The starting design is an antibody Fv that sits across a helix and the neighbouring loops and strand of its target, a UspA domain-containing protein from Actinomycetota.

Target sequence: MMNRIFVAVDDSSPALAAATFAIRLVLEQPAELHFVTINEPGRDSDIILRYVSSLAADAGVAASVEKCDGDHPFDALLVAAQLWKADLIIMGRSDMRRPGQPYVGSQTEHLLEFTHLPVLVVPDPEKSPQ

Starting design: VH: QVQLQESGPGLVAPSQSLSITCTVSGFSLTSSLINWVRQPPGKGLEWLGMISSRGNTYYNSALKSRLSISKDNSKSQVFLKMNSLHTDDTARYYCARDENLFMQYWGQGTTLTVSS VL: DIVLTQSPASLSASVGETVTITCRASGNIYSSLAWYQQKQGKSPQLLVYYASNLADGVPSRFSGSGSGTQYSLKINSLQPEDFGSYYCQHVSYQYVTFGGGTKLEIK

Structure prediction before any mutation:
């Protein structure tokens, strides 16, 4: 049973799909929900976190948030997940896309290579076949 | 170390305009959200607005028509401007930096008195 | 927009007592609430975030609790440095709101 769900988000469609999926998961099976974004210059990280927190609240789900700083943002993300004692990492396929080709991006590949946690990768619902 | 410091005119006549500057150090405005909050004498805290790292602005709806927030990232400065001042605008004015949605770092504030 | 109502507006207590301050929201805020302490003449300081997490350096005699529309700040075994004003705060997507405040005075 996944009790502590750590969601990496940004302002992209796949990341918002990941947030929405995580919220639906918590509605089905109660768990602690934590949204994390990488704090980079030129990105409105605080606004991103406020937005996903409001999506959770509108759905009736409590969630906490975190900004990750650092020179190596994905390593900082993994450390944050460990410190928060996550059971599951959820993220979107927010990589460079080529038409007609399924692709797990280099950031996702980096995370998968170095984490001991289960990782759920949520595809962009606009591009997913049903 | 994170620091914020407000500076302003101190005393302004009614109907004139206010400009208060928040000077920051120990962090970059390109990666931080800054709030403006005021406190009239003997009263509670009132949120005025905020400016995001990208420069998007959000305002208290009751004051929106009179407020303007801007910044200069290279000078590490955030500016609060308020037009058409009333005596009710007499207050201590603070800037504060968010840490994970909540205002962890505050300036010491600057007092504005609106009096004829 | 969400309105926060604090009670009591003022409270007198002695050193060593335990006090509770409440913050009531006009709608469910899902623990998106913080508590601030303001000593006279000083800037506010964050005490509690996300309803129940203590900010760094805050003594363990402070605790936050609540959910939905009702939240509380409890101060066990009051110390002389605890007297001052307390504010709850809600953060929404594009706005922030504060409660009216509670002044905690020495009896």
């Amino acid at each position: 049973m996944m009790n502590r769900i750590f969601v990496a988000v940004d302002d992209s469609s796949p990341a918002l799909a990941a947030a929405t999926f995580a919220i639906r998961l918590v509605l089905e099976q109660p768990a602690e929900l934590h949204f994390v974004t990488i704090n980079e210059p030129g990105r409105d990280s605080d606004i991103i976190l406020r937005y996903v927190s409001s999506l959770a609240a509108d759905a009736g789900v409590a969630a906490s948030v975190e900004k990750c700083d650092g020179d190596h943002p994905f390593d900082a993300l993994l450390v944050a997940a460990q410190l928060w004692k996550a059971d599951l990492i959820i993220m979107g396929r927010s990589d460079m896309r080529r038409p007609g080709q399924p692709y797990v991006g280099s950031q996702t590949e980096h995370l998968l290579e170095f984490t001991h946690l289960p990782v759920l990768v949520v595809p962009d619902p606009e591009k997913s076949p049903q | 170390q994170v620091q914020l410091q407000e500076s302003g005119p101190g005393l302004v006549a009614p109907s004139q305009s206010l400009s208060i500057t928040c000077t920051v150090s120990g962090f970059s405005l390109t990666s931080s959200l800054i709030n403006w909050v005021r406190q009239p004498p003997g009263k509670g805290l009132e949120w005025l607005g905020m400016i995001s790292s990208r420069g998007n602005t959000y305002y208290n709806s009751a004051l929106k028509s009179r407020l303007s927030i801007s910044k200069d990232n290279s000078k590490s400065q955030v500016f609060l401007k308020m037009n058409s001042l009333h005596t009710d605008d007499t207050a201590r004015y603070y800037c504060a930096r968010d840490e994970n949605l909540f205002m962890q770092y505050w300036g010491q504030g600057t007092t504005l008195t609106v009096s004829s | 927009d969400i309105v926060l109502t604090q009670s009591p507006a003022s409270l007198s207590a002695s050193v060593g007592e335990t006090v509770t301050i409440t913050c009531r929201a006009s709608g469910n805020i899902y623990s998106s609430l913080a508590w601030y302490q303001q000593k006279q003449g000083k800037s506010p300081q964050l005490l509690v975030y996300y309803a129940s997490n203590l900010a760094d350096g805050v003594p363990s005699r402070f605790s936050g609790s609540g959910s939905g529309t009702q939240y509380s700040l409890k101060i066990n075994s009051l110390q002389p440095e605890d007297f001052g004003s307390y504010y709850c705060q809600h953060v929404s997507y594009q706005y922030v709101t504060f409660g009216g405040g509670t002044k905690l005075e020495i009896k």

Every structure and binding outcome here is computed, not measured. Binder residues are marked HC (heavy chain) or LC (light chain) and numbered sequentially along each chain; unmarked residues belong to the target.

The second HC loop gathers around Asp44 and Ile47, the third loops of both chains meet at Arg50, and the LC also reaches the stretch from Ala57 to Val65. Each round tests one swap against the parent, the best design so far.

Round 1. LC Tyr30 rests against Ala57, Gly60 and Ala62. What happens to binding if we go with LC Y30R?

Result: Predicted binding gets much weaker, and the variant cannot be placed reliably. These small residues probably suit an aromatic ring better than a flexible, charged chain.

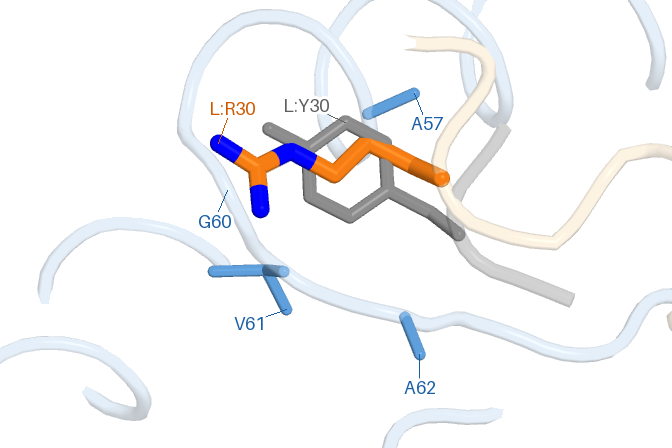
LC Y30R, with the old side chain in gray, the new one in orange, and target residues Ala57, Gly60, Val61 and Ala62 in blue. Each close-up shows one of several predicted models, with close polar atoms joined by dashes; some don't hold up in repeat predictions, and the text doesn't count them.

Round 2. HC Leu101 nestles against Leu49, Arg50 and Val65. True or false: HC L101R would cost the design some binding.

Result: True, the predicted loss is large, with no dependable pose. Arginine would bring positive charge into a greasy patch beside Arg50, a likely mismatch.

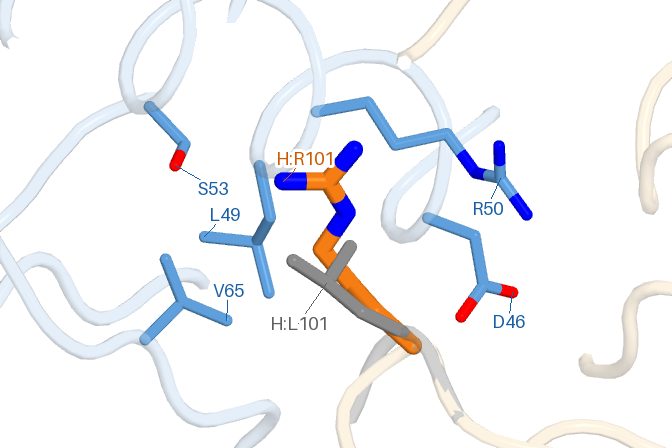
HC L101R, overlaid on the parent's pose near Leu49, Arg50 and Val65.

Round 3. HC Ser52 hydrogen-bonds to Asp44 and touches Ile47. Does binding rise after HC S52N?

Result: No, it falls sharply in the prediction, and the binder's placement becomes uncertain. Asparagine can also form hydrogen bonds, but may be too long for this spot.

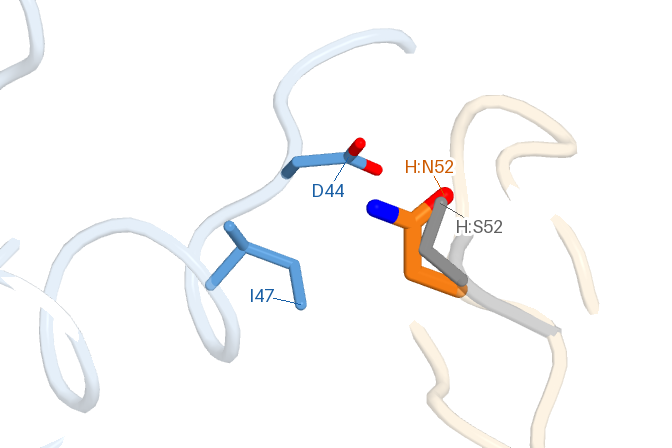
HC S52N, overlaid on the parent's pose beside Asp44 and Ile47.

Round 4. HC S52R replaces the same serine next to Asp44 and Ile47. Is this version a better binder than the parent?

Result: No, it is predicted to be far poorer, with no trustworthy pose. Arginine could in principle pair with Asp44, so the two swaps suggest that fit matters more here than charge.

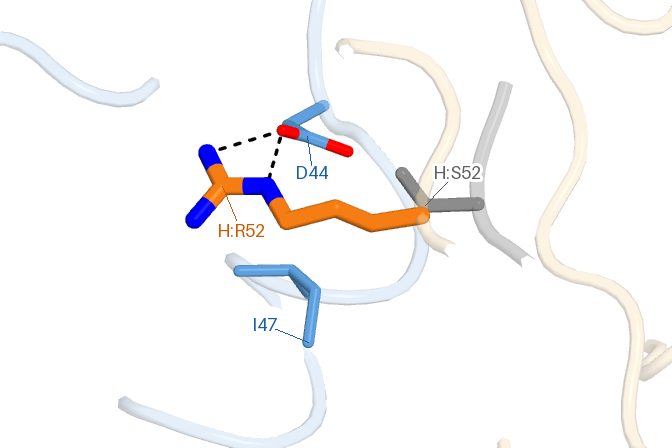
HC S52R beside Asp44 and Ile47.

Round 5. HC Ser32 only grazes Asp46. Quick check on HC S32Y: gain, loss, or wash?

Result: A predicted gain, and this variant becomes the parent. The tyrosine hydrogen-bonds to Asn39 and Asp69 and lies against Lys67. Nearby, the HC Ser31 backbone bonds to Lys67, and HC Asn100 meets Glu66. The ring seems to span a gap that serine cannot.

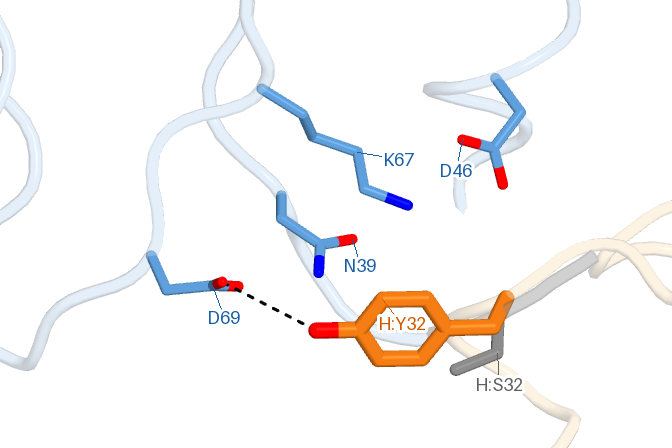
HC S32Y among Asn39, Asp46, Lys67 and Asp69.

Round 6. LC Tyr93 leans on Arg50 and Tyr51. True or false: LC Y93H would weaken binding.

Result: True, much of the predicted binding is lost, and no pose is convincing. Histidine's smaller, more polar ring may cover this part of the helix poorly.

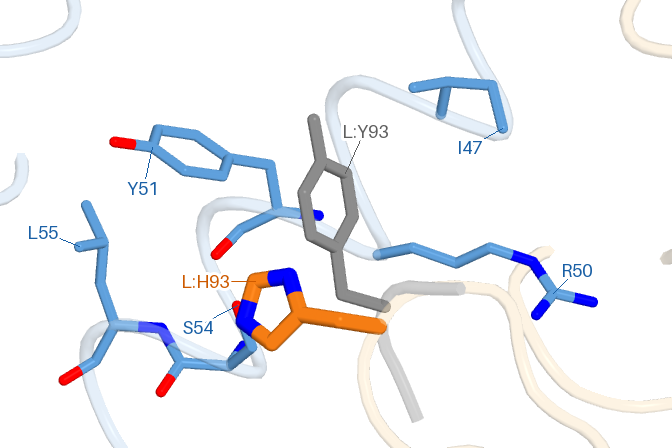
LC Y93H, overlaid on the parent's pose near Ile47, Arg50 and Tyr51.

Round 7. HC Leu33 presses against Asp46 and Ile47, and its backbone hydrogen-bonds to Asp46. Does binding rise after HC L33I?

Result: No, computed binding falls steeply, leaving no reliable contacts to inspect. Isoleucine is the same size but branches closer to the backbone, which may disturb both the packing and the bond.

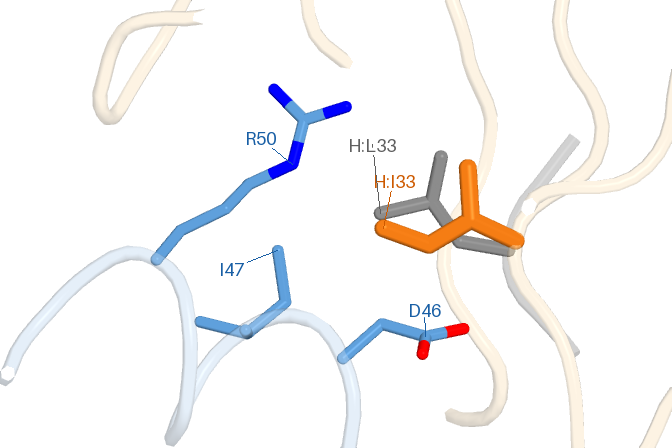
HC L33I beside Asp46, Ile47 and Arg50.

Round 8. HC Tyr32 bonds to Asn39 and Asp69 and lies against Lys67. Would the HC Y32E version bind better than the parent?

Result: No, it is modelled as a poorer binder. Glutamate forms a salt bridge with Lys67, and the HC Ser31 backbone gains a bond to Asn39. However, the new charge sits near Asp46, and repulsion plus the lost tyrosine contacts probably outweighs these gains.

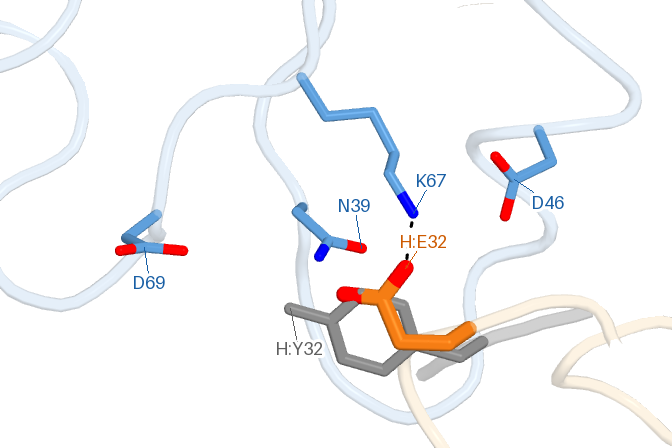
HC Y32E among Asn39, Asp46, Lys67 and Asp69.

Round 9. HC Thr30 shares a backbone-to-backbone hydrogen bond with Gly42. Is HC T30Y a gain, a loss, or a wash?

Result: A predicted wash, so the parent stays. The bond survives, presumably because it needs no particular side chain, and the ring touches Pro41. Elsewhere, contacts gained by HC Ser53 and LC Tyr93 may be offset by LC Tyr50 losing its bond to Val65.

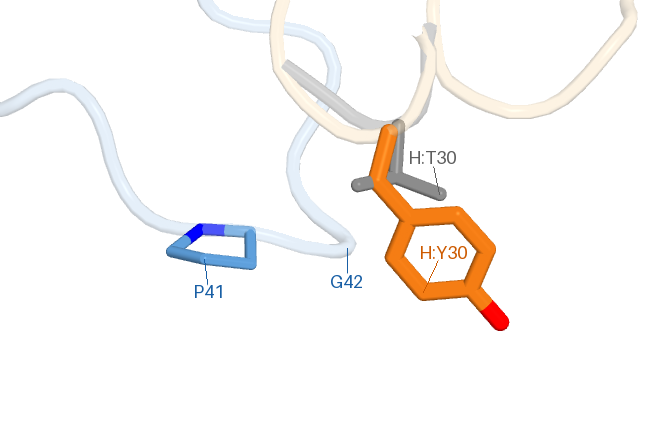
HC T30Y beside Pro41 and Gly42.

Round 10. In the current parent, HC Leu101 contacts Arg50 and Val65. True or false: HC L101F would cost some binding.

Result: True, predicted binding drops. Phenylalanine keeps those partners and adds Leu49 and Ser53, while HC Ser31 and HC Ser53 gain hydrogen bonds. The contacts do not explain the loss.

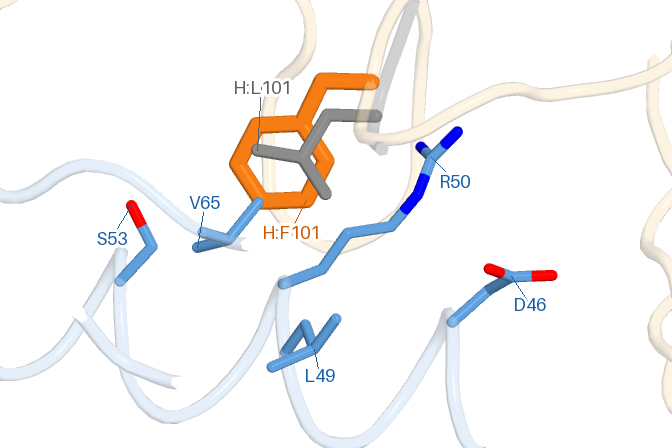
HC L101F among the target's Leu49, Arg50, Ser53 and Val65.

Round 11. HC Y32A removes the ring that reaches Asn39, Lys67 and Asp69. Does binding rise?

Result: No, it is predicted to fall. Alanine merely brushes Asp46, and new bonds from HC Ser31 and HC Ser53 apparently cannot replace the tyrosine's reach.

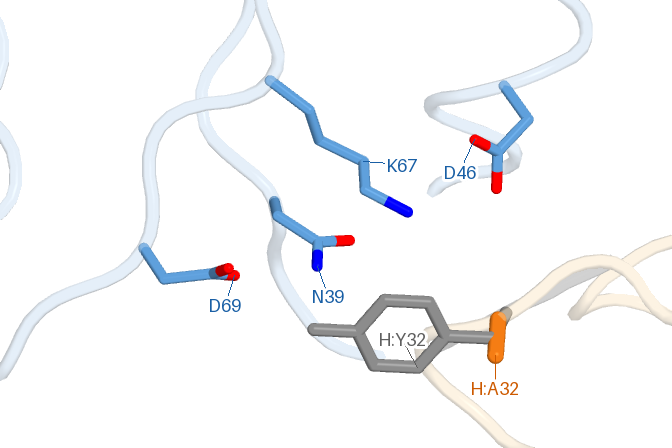
HC Y32A with Asn39, Asp46, Lys67 and Asp69.

Round 12. HC Asn35 makes only glancing contact with Arg50. Does HC N35K give a better binder than the parent?

Result: No, it is expected to be far poorer, and the model finds no secure placement. A longer, positive side chain could crowd and repel Arg50.

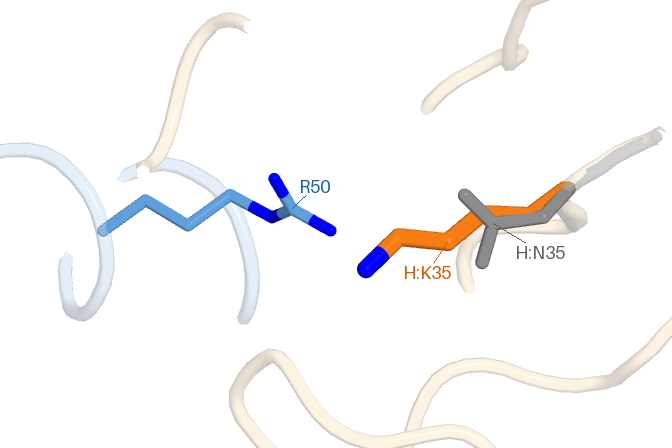
HC N35K, overlaid on the parent's pose near Arg50.

Round 13. HC Ser31 hydrogen-bonds to Lys67 through its own backbone. HC S31G: gain, loss, or wash?

Result: A wash in the prediction, and the swap is not kept. The glycine backbone bonds to both Lys67 and Asn39. HC Ser53 gains a bond to Asp44, while HC Thr30 loses its bond to Gly42. The side chain at HC position 31 appears to contribute little.

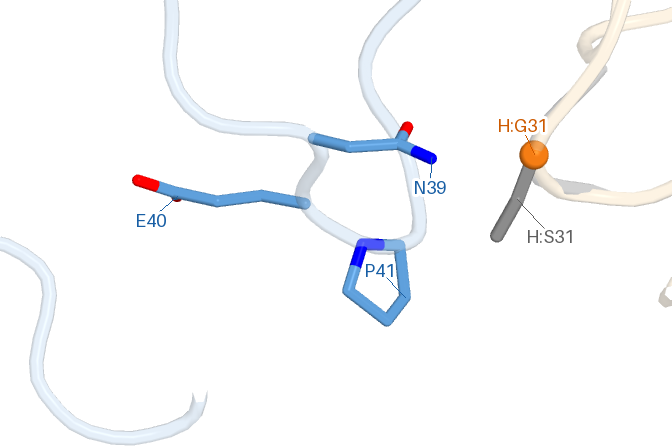
HC S31G near Asn39, Glu40 and Pro41.

Round 14. The backbone of HC Ser53 hydrogen-bonds to Asp44. True or false: HC S53Y would cost binding.

Result: True, the computed loss is large and the pose is unreliable. This loop hugs the target and probably has no room for a ring.

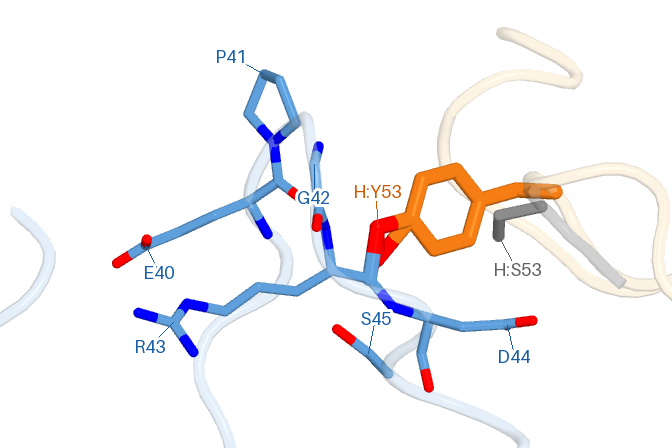
HC S53Y beside the target stretch from Glu40 to Ser45.

Round 15. LC Y93V replaces the tyrosine lying against Arg50 and Tyr51. Does binding rise?

Result: No, modelled binding falls. Valine still touches Arg50 but misses Tyr51, and LC Tyr30 loses contact with Ala62. Together with the histidine swap, this suggests that the site needs tyrosine's broad surface.

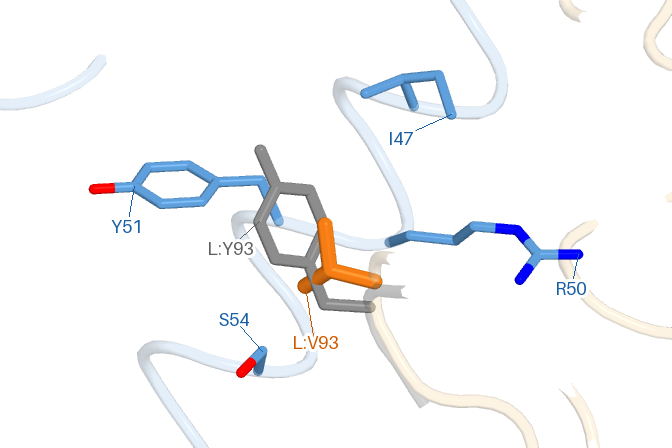
LC Y93V near Ile47, Arg50, Tyr51 and Ser54.

Round 16. LC Val96 scarcely reaches Arg50. Is the LC V96T version a better binder than the parent?

Result: Yes, it is predicted to be better, and the swap is kept. Threonine hydrogen-bonds to Arg50, as the LC Tyr95 backbone now does too. Trading a methyl for a hydroxyl likely gives arginine a polar partner without adding bulk.

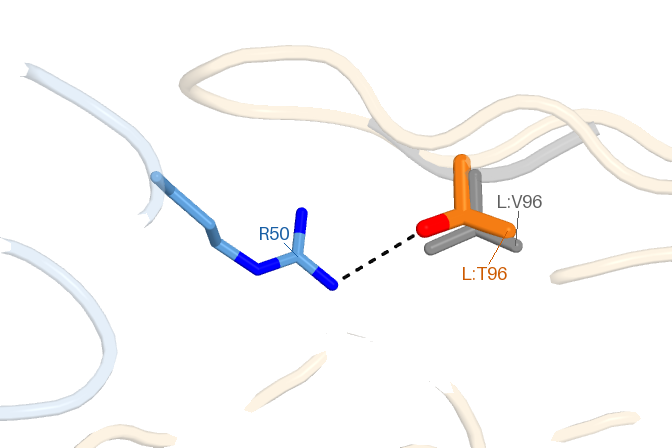
LC V96T beside Arg50.

The best design overall carries HC S32Y and LC V96T. It is predicted to bind far better than the start, with a confidently modelled interface.

Final design: VH: QVQLQESGPGLVAPSQSLSITCTVSGFSLTSYLINWVRQPPGKGLEWLGMISSRGNTYYNSALKSRLSISKDNSKSQVFLKMNSLHTDDTARYYCARDENLFMQYWGQGTTLTVSS VL: DIVLTQSPASLSASVGETVTITCRASGNIYSSLAWYQQKQGKSPQLLVYYASNLADGVPSRFSGSGSGTQYSLKINSLQPEDFGSYYCQHVSYQYTTFGGGTKLEIK

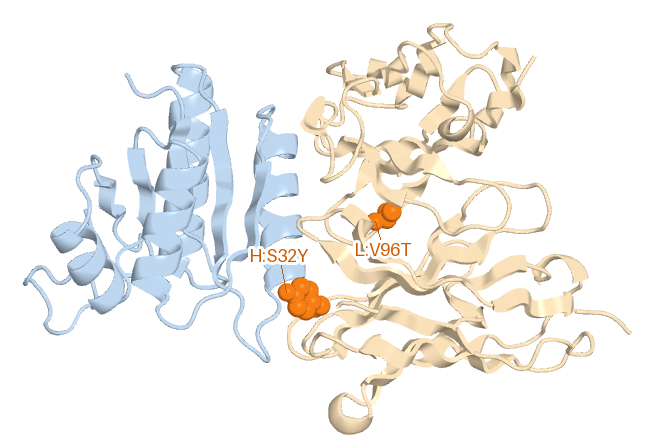
The final complex, with the target in pale blue, the binder in pale orange, and the HC S32Y and LC V96T side chains as orange spheres.

What does this target want from a binder? The predictions favor surrounding Arg50 with a salt bridge from HC Asp98 and hydrogen bonds from LC Thr96 and the nearby LC backbone. Around Asp44, they favor small serines at HC positions 52 and 53. Leucine is the preferred shape among those tried at HC position 33, against Asp46 and Ile47, and at HC position 101, against Leu49, Arg50 and Val65.

They also favor tyrosine at LC positions 30 and 93 and HC position 32. In the final model, HC Tyr32 still lies against Lys67 but lacks its earlier hydrogen bonds, so packing may be its steadier contribution. HC positions 30 and 31 bond through the backbone and tolerate the swaps tried.

The predictions argue against positive charge near Arg50 or at LC position 30, added negative charge near Asp46, extra bulk around Asp44, and trimming these tyrosines. Added contacts alone do not ensure better predicted binding.